# Varying an antibody against the flagellar protein FliT

The antibody covered a largely helical surface on FliT, a flagellar protein from Neobacillus. This patch began at the target's N terminus and mixed nonpolar and aromatic side chains with acidic and basic ones.

Target sequence: MIIEEWIQAIFETTKEMNETLIHGNFERFEDLLNNRDVLMRKVDSYKADIPDFTYSQKAKDQLKKAFQIDQKSQALLKKNIDEAKISITRIKKNKQLSNMYQSYIKQTNGIFVDAKK

Starting antibody Fv: VH: EVHLVESGGGLVQPGRSLRLSCAASGFTFSSYAMHWVRQAPGKGLEWVSDISSNGGDTGYADSVKGRFTVSRDNAKNSLYLQMNSLRGEDTAIYYCAKGPWSSSSTSSRLRGVWGQGTTVTVSS VL: DIQMTQSPILLSASVGDRVTITCRASQSDEMIINWYQQRTNGSPRLLIYADVVRPSGVPSRFSGSGSGTDFTLTINSLQPDDEADYYCQQYSDRGPSTFGAGTRLEIK

Here is the predicted structure of the unmutated complex.
């Protein structure tokens, strides 16, 4: 099923997003976040055209794993923002991280609501 | 390191059969769908067949349907293509490929790996 | 079955150029597009999957975009090693996967 491919890509992108935060590669993180947003919109569009849509068990498991990873990433990004606020010489970094966090929180409140259950 | 190695190609007469093999290593073979893709001399890529990770679902291009059968042995990390009733238009390099689908814990760089190919020539 | 019309068939460009390669599907349907590079005497290499995702290890100058029936691979700032054949591949729920006929990219 085509939707399974988008969900798989969301899962893999979410995993790499966590890795980029661990290694401080914020440019790659932002690229992945943008790509994942596109994928999430494709999934939402697909679901909207199907009455009584349900995910397969495999898709539900992948979304659940992705949500767990995303929570770790959210905590790590928040830590980086808090550290940046201590140093005035990091004004550029703080702005970049804050923008990514706002985009990230907005995205997370979308598709991962289904995985919280 | 992910590796895919095709074998079993050769020169055969029309109407005969060949069985191709693809040996996989460096990843959890049983977690991935696998594909056969071929390329005729001087031509583009043509998808031939796929098979799900557990072997339960298979697909074929119309040009090979009814003549080719894909299978896998997850215990041996091997993918197979049985090619019956071979025709001249089946002459190609045959690649096995790991699908873009992955449940691995490793990075996405492991997806989309292709072997080096094995050559099938169907000629009188 | 969904046919993919890839254009241009032949593309000639210089190092540093920005180029685009387009695939158009014969039907308006939900589909996934992958993009592959194949250098002379090489195996295909995945550049973009799921329309937009660039795998780790693929240079950032490659990007994918598109929806509906029209999909594009973009290469920003061409490098000499980008001389290759490029293929799109569609996957949908309506039939077998299919490839475009390919685009030969030549570097001047």

Every structure and binding effect described here was predicted by computation, and none was measured. Numbering runs sequentially along each chain and follows no antibody convention. Antibody residues are marked heavy-chain or light-chain, and all others belong to FliT.

In the starting model, the light-chain loops reached the target's N terminus and a stretch from Arg28 to Tyr46, while CDR-H3 lay near Gln8 and Glu12. A script chose the substitutions. Each variant was built on the running best, initially the starting design, and compared with it.

## Heavy-chain Trp101→Tyr / light-chain Val52→Tyr / light-chain Asp93→Met

This variant was far inferior by the score. It yielded no reliable pose, so only the old contacts offered clues. Heavy-chain Trp101 in CDR-H3 had merely grazed Glu5 and Glu12. Light-chain Val52 in CDR-L2 had packed against Asn35, Val38 and Leu39, with a backbone hydrogen bond to Asn35, and tyrosine may have been too bulky there. Light-chain Asp93 in CDR-L3 had rested on Met1 and Ile2 and hydrogen-bonded to the Ile2 backbone, a role for which methionine is poorly suited.

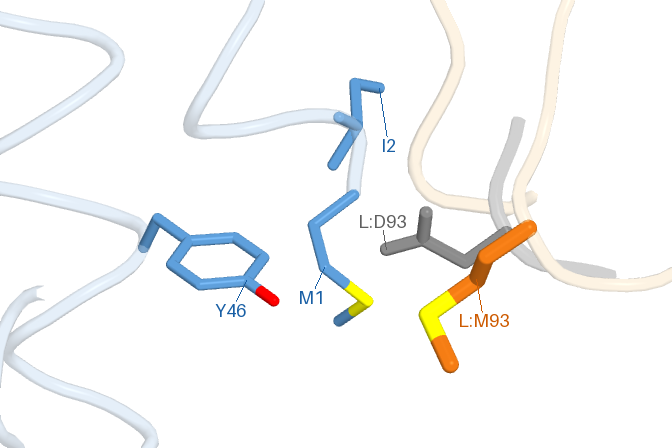
Light-chain Asp93→Met beside Met1, Ile2 and Tyr46, with the old side chain in gray, the new one in orange and target residues in blue. Dashes in these pictures mark polar contacts in a single prediction; the text goes by what most predictions agree on, which may be fewer bonds.

## Heavy-chain Ser105→Ala / light-chain Asp93→Ser

By the score, this pair was also far inferior, and it could not be placed with confidence. Heavy-chain Ser105 in CDR-H3 had only brushed Lys15, making the loss of light-chain Asp93 the likelier cause. Serine can form hydrogen bonds, but it is shorter and uncharged and may not have held the Ile2 backbone.

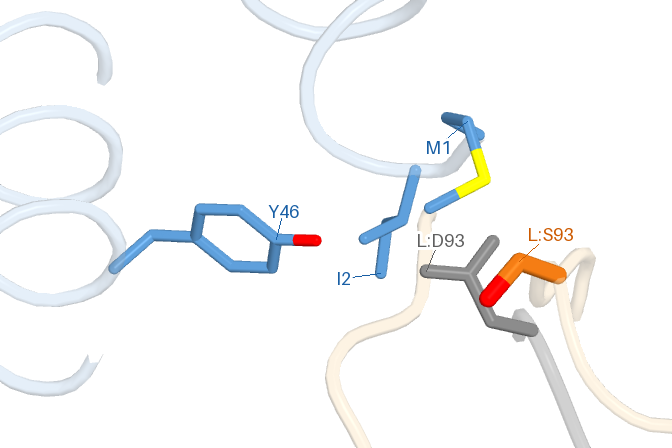
Light-chain Asp93→Ser near Met1, Ile2 and Tyr46.

## Heavy-chain Pro100→Lys / light-chain Val53→Ser

The variant was superior by the score and became the running best. Heavy-chain Pro100 in CDR-H3 had scarcely reached Glu5, whereas lysine packed against it, bringing positive charge to an acidic spot. Light-chain Ser53 in CDR-L2 kept valine's faint contacts with Ala9, Thr13 and Leu39 but no longer touched Asn35.

The pose also shifted. Heavy-chain Arg111 moved its salt bridge from Glu12 to Glu5, light-chain Asp93 gained a hydrogen bond to Tyr46, and light-chain Arg54 lost its backbone hydrogen bond to Arg28. Better charge pairing around Glu5 plausibly helped, though neither substitution was tested alone.

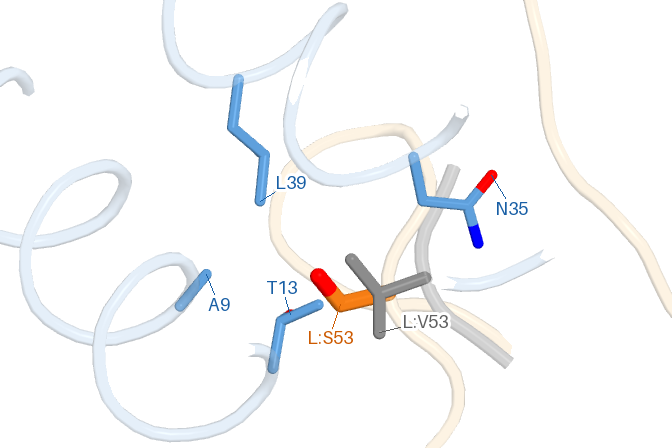
Light-chain Val53→Ser with Ala9, Thr13, Asn35 and Leu39.

## Heavy-chain Trp101→Phe / heavy-chain Thr106→Tyr / light-chain Tyr91→Phe

These substitutions proved inferior by the score. Heavy-chain Trp101 had packed on Lys58 in the shifted pose, while the smaller phenylalanine only skimmed Lys58 and Gln8. Heavy-chain Tyr106, also in CDR-H3, packed on Gln8, where threonine had made no lasting contact. Light-chain position 91 in CDR-L3 touched Ile2 lightly with either ring. This exchange of contacts did not clearly explain the decline.

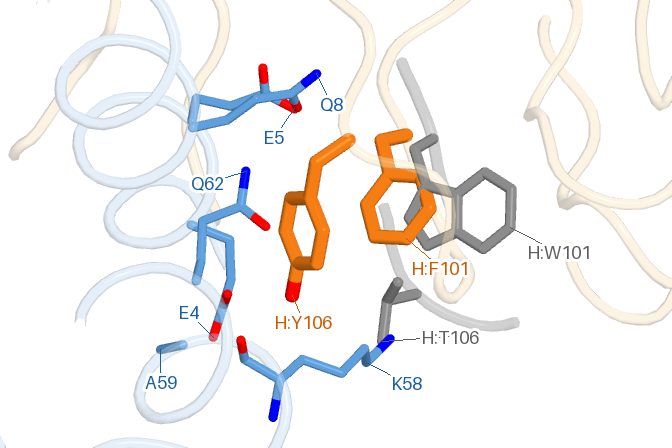
Heavy-chain Thr106→Tyr / Trp101→Phe with Glu4, Glu5, Gln8 and Lys58.

## Light-chain Asp51→Asn / Ser53→Arg

The result was far inferior by the score, with no dependable pose. Light-chain Asp51 in CDR-L2 had hydrogen-bonded to Trp6 and both packed against and formed a salt bridge with Lys42. Asparagine has a similar shape but lacks the charge for that bridge. Arginine at light-chain position 53 may have added crowding and further positive charge near Lys42.

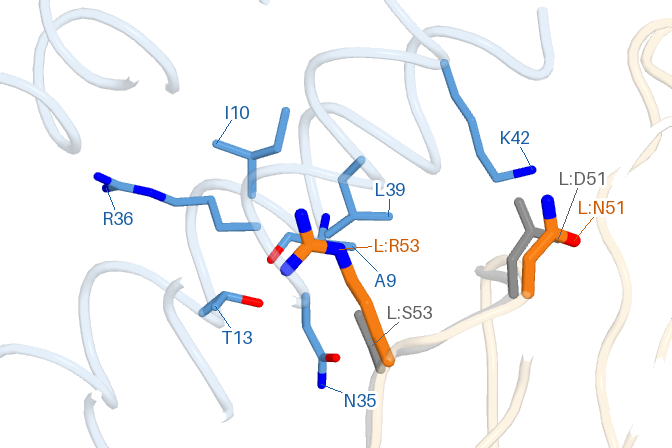
Light-chain Asp51→Asn / Ser53→Arg with Ala9, Thr13, Leu39 and Lys42.

## Light-chain Glu30→Pro / Ser53→Asp / Tyr91→Arg

The score marked this variant as inferior. In CDR-L1, light-chain Pro30 kept glutamate's packing on Tyr46 without placing a negative charge near Asp49. Light-chain Asp53 grazed Ala9 and Thr13, and light-chain Arg91 formed a salt bridge with Glu5.

However, the pose moved. Heavy-chain Arg111 lost its own bridge to Glu5, heavy-chain Trp101 went from Lys58 to Glu12, and light-chain Tyr49 switched its hydrogen bond from Glu12 to Glu5. The new salt bridge thus seemed to displace an existing one, at the cost of rearranging the interface.

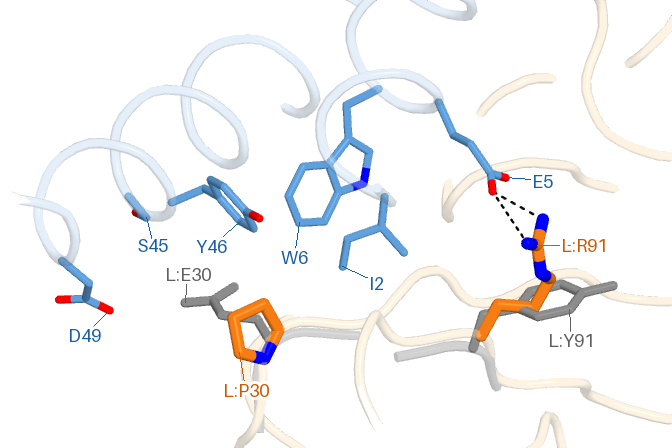
Light-chain Glu30→Pro / Tyr91→Arg with Ile2, Glu5, Tyr46 and Asp49.

## Light-chain Val52→Leu / Ser92→Lys

This pair came out far inferior by the score, and its placement was uncertain. Light-chain Ser92 in CDR-L3 had made only slight contact with Ile2, while light-chain Val52 had fitted against Asn35, Val38 and Leu39. Leucine is also nonpolar but branches farther from the backbone, so the site may have required valine's shape. The added lysine could equally have interfered.

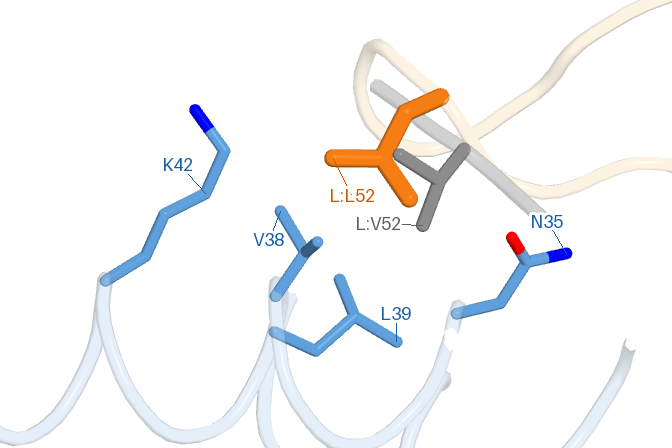
Light-chain Val52→Leu against Asn35, Val38, Leu39 and Lys42.

## Light-chain Tyr49→Arg / Arg54→Lys / Asp93→Pro

Far inferior by the score, this variant produced no trustworthy pose. Light-chain Tyr49, a framework residue, had packed on Ala9 and hydrogen-bonded to Glu12. Lysine at light-chain position 54 in CDR-L2 retained the positive charge that had sat near Arg28. Proline at light-chain position 93 had no polar side chain for the bonds to Ile2 and Tyr46, a plausible contributor alongside the lost tyrosine.

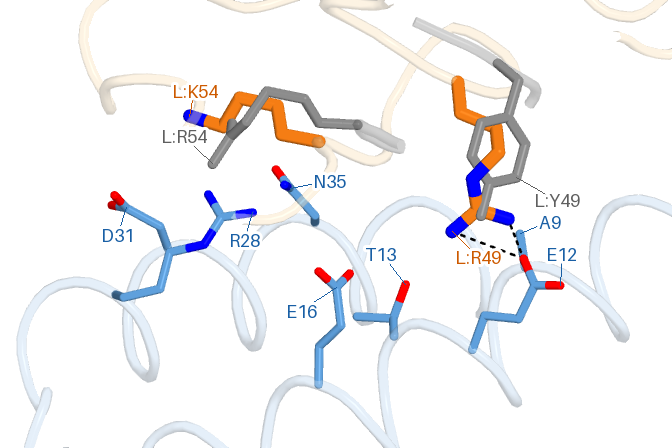
Light-chain Tyr49→Arg / Arg54→Lys with Ala9, Glu12, Arg28 and Asp31.

## Light-chain Ile32→Gln / Ser92→Leu

The variant was far inferior by the score and could not be reliably positioned. Light-chain Ile32 in CDR-L1 had nestled against Ile2, Glu5 and Trp6, a partly nonpolar surface that polar glutamine probably suited less well. Light-chain Ser92 had hardly touched the target, although the larger leucine might have crowded Ile2.

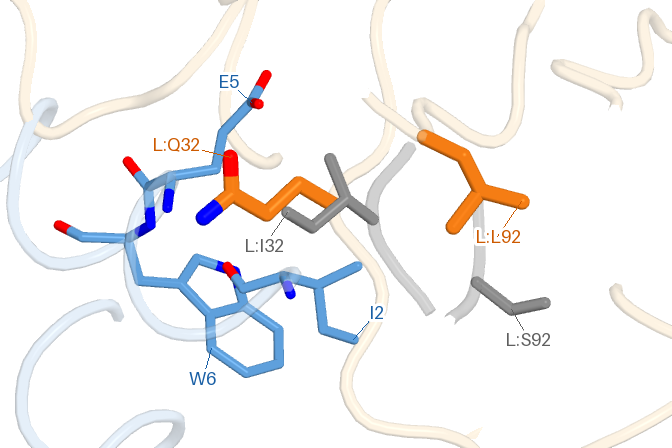
Light-chain Ile32→Gln / Ser92→Leu beside Ile2, Glu5 and Trp6.

## Heavy-chain Lys100→Thr / light-chain Val52→Ser

By the score, the outcome was far inferior, again without a credible pose. Threonine removed the long, positive heavy-chain side chain that had lain against Glu5. Serine at light-chain position 52 offered little nonpolar surface for Val38 and Leu39. Larger and smaller replacements for this valine had now fared badly, suggesting a close fit, though each had come with other substitutions.

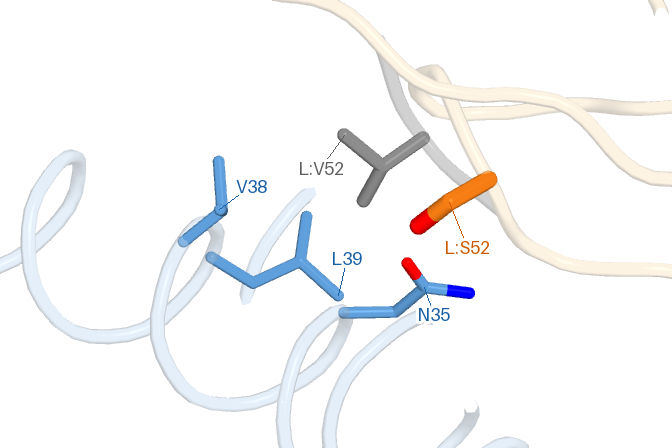
Light-chain Val52→Ser with Asn35, Val38 and Leu39.

## Heavy-chain Trp101→Phe / light-chain Glu30→Pro / light-chain Tyr91→Phe

This combination was superior by the score and took over as the running best. Heavy-chain Phe101 touched Lys58 more lightly than tryptophan had, and light-chain Phe91 still only brushed Ile2. Light-chain Pro30 preserved the packing on Tyr46 while removing the like charge near Asp49, which may have relieved repulsion. Every one of these substitutions had appeared in an inferior variant, so their value evidently depended on what accompanied them.

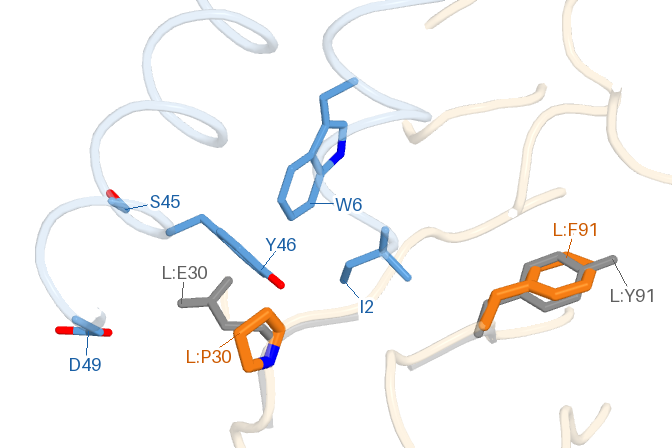
Light-chain Glu30→Pro / Tyr91→Phe with Ile2, Trp6, Tyr46 and Asp49.

## Light-chain Ile32→Leu / Asp93→Leu

The score placed this variant as far inferior, and no convincing pose emerged. Leucine at light-chain position 32 kept isoleucine's nonpolar character but changed the shape presented to Ile2, Glu5 and Trp6. At light-chain position 93, it could not supply aspartate's hydrogen bonds to Ile2 and Tyr46. Either change might have been enough.

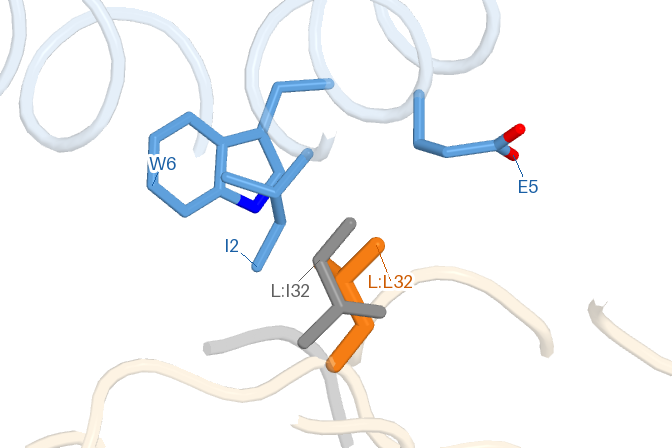
Light-chain Ile32→Leu against Ile2, Glu5 and Trp6.

## Heavy-chain Ser105→Gly / Thr106→Tyr

The variant was about level by the score, leaving the running best in place. Neither CDR-H3 position held a persistent target contact before or after, although heavy-chain Lys100 lost a salt bridge with Glu5. An aromatic ring that did not settle on the target apparently added little.

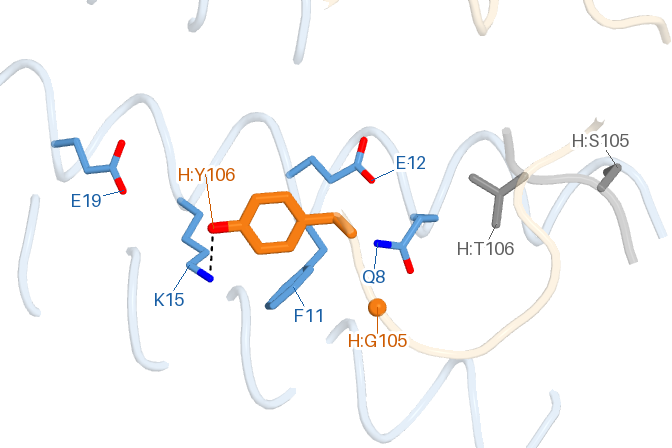
Heavy-chain Ser105→Gly / Thr106→Tyr with Gln8, Phe11, Glu12 and Lys15.

## Heavy-chain Thr106→Tyr / Arg111→Met

This pair was superior by the score and became the running best. Heavy-chain Tyr106 now packed on Met1, Glu4 and Glu5, where threonine had held no contact. Heavy-chain Arg111 had by this stage no stable target partner, and methionine found none either. Elsewhere, heavy-chain Ser108 gained a hydrogen bond to Glu5, and light-chain Phe91 packed against Ile2 and Glu5.

Removing the arginine may have let CDR-H3 settle over the target's N terminus. The tyrosine alone could not take the credit, since it had also appeared in an inferior variant and a level one.

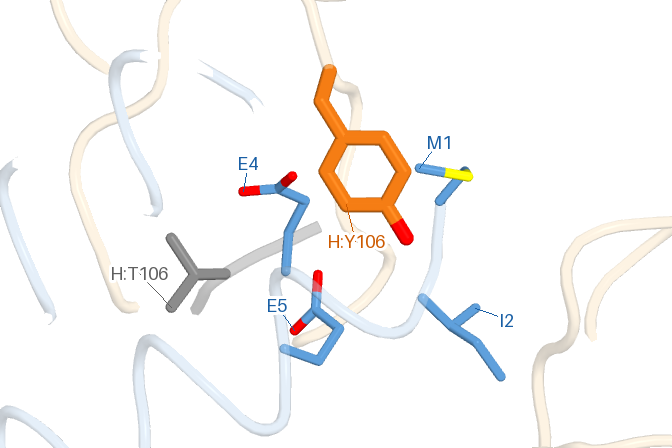
Heavy-chain Thr106→Tyr with Met1, Ile2, Glu4 and Glu5.

## The resulting design

The last variant was the best overall, far superior to the start by the score and with a confidently predicted interface. It carried heavy-chain Pro100→Lys / Trp101→Phe / Thr106→Tyr / Arg111→Met and light-chain Glu30→Pro / Val53→Ser / Tyr91→Phe.

Final sequence: VH: EVHLVESGGGLVQPGRSLRLSCAASGFTFSSYAMHWVRQAPGKGLEWVSDISSNGGDTGYADSVKGRFTVSRDNAKNSLYLQMNSLRGEDTAIYYCAKGKFSSSSYSSRLMGVWGQGTTVTVSS VL: DIQMTQSPILLSASVGDRVTITCRASQSDPMIINWYQQRTNGSPRLLIYADVSRPSGVPSRFSGSGSGTDFTLTINSLQPDDEADYYCQQFSDRGPSTFGAGTRLEIK

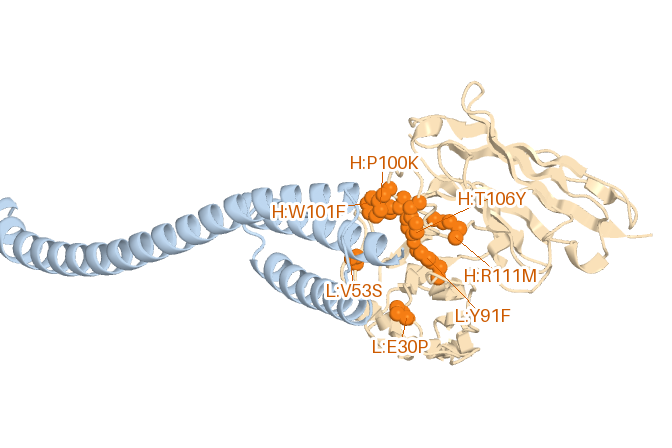
The final complex, with FliT in pale blue, the antibody in pale orange and side chains that differ from the start as orange spheres.

## What this target wants from a binder

The predictions favored keeping a light-chain core: Ile32 against Ile2 and Trp6, acidic Asp51 opposite Lys42, compact Val52 against Asn35, Val38 and Leu39, and Asp93 hydrogen-bonding to Ile2 and Tyr46. Every variant that altered one of these was far inferior, even with a conservative replacement, though none tested a substitution in isolation.

Around that core, the models favored aromatic packing along the target's N-terminal helix. Heavy-chain Tyr106 covered Met1, Glu4 and Glu5, heavy-chain Phe101 ended up on Gln8 and Glu12, light-chain Phe91 met Ile2 and Glu5, and light-chain Tyr49 lay on Ala9. Uncharged light-chain Pro30 suited Tyr46 beside acidic Asp49, while Glu5 accepted a hydrogen bond from heavy-chain Ser108.

The predictions argued against reshaping the close-fitting nonpolar residues, removing either core aspartate, or assuming that a new salt bridge or aromatic ring would help regardless of its neighbors.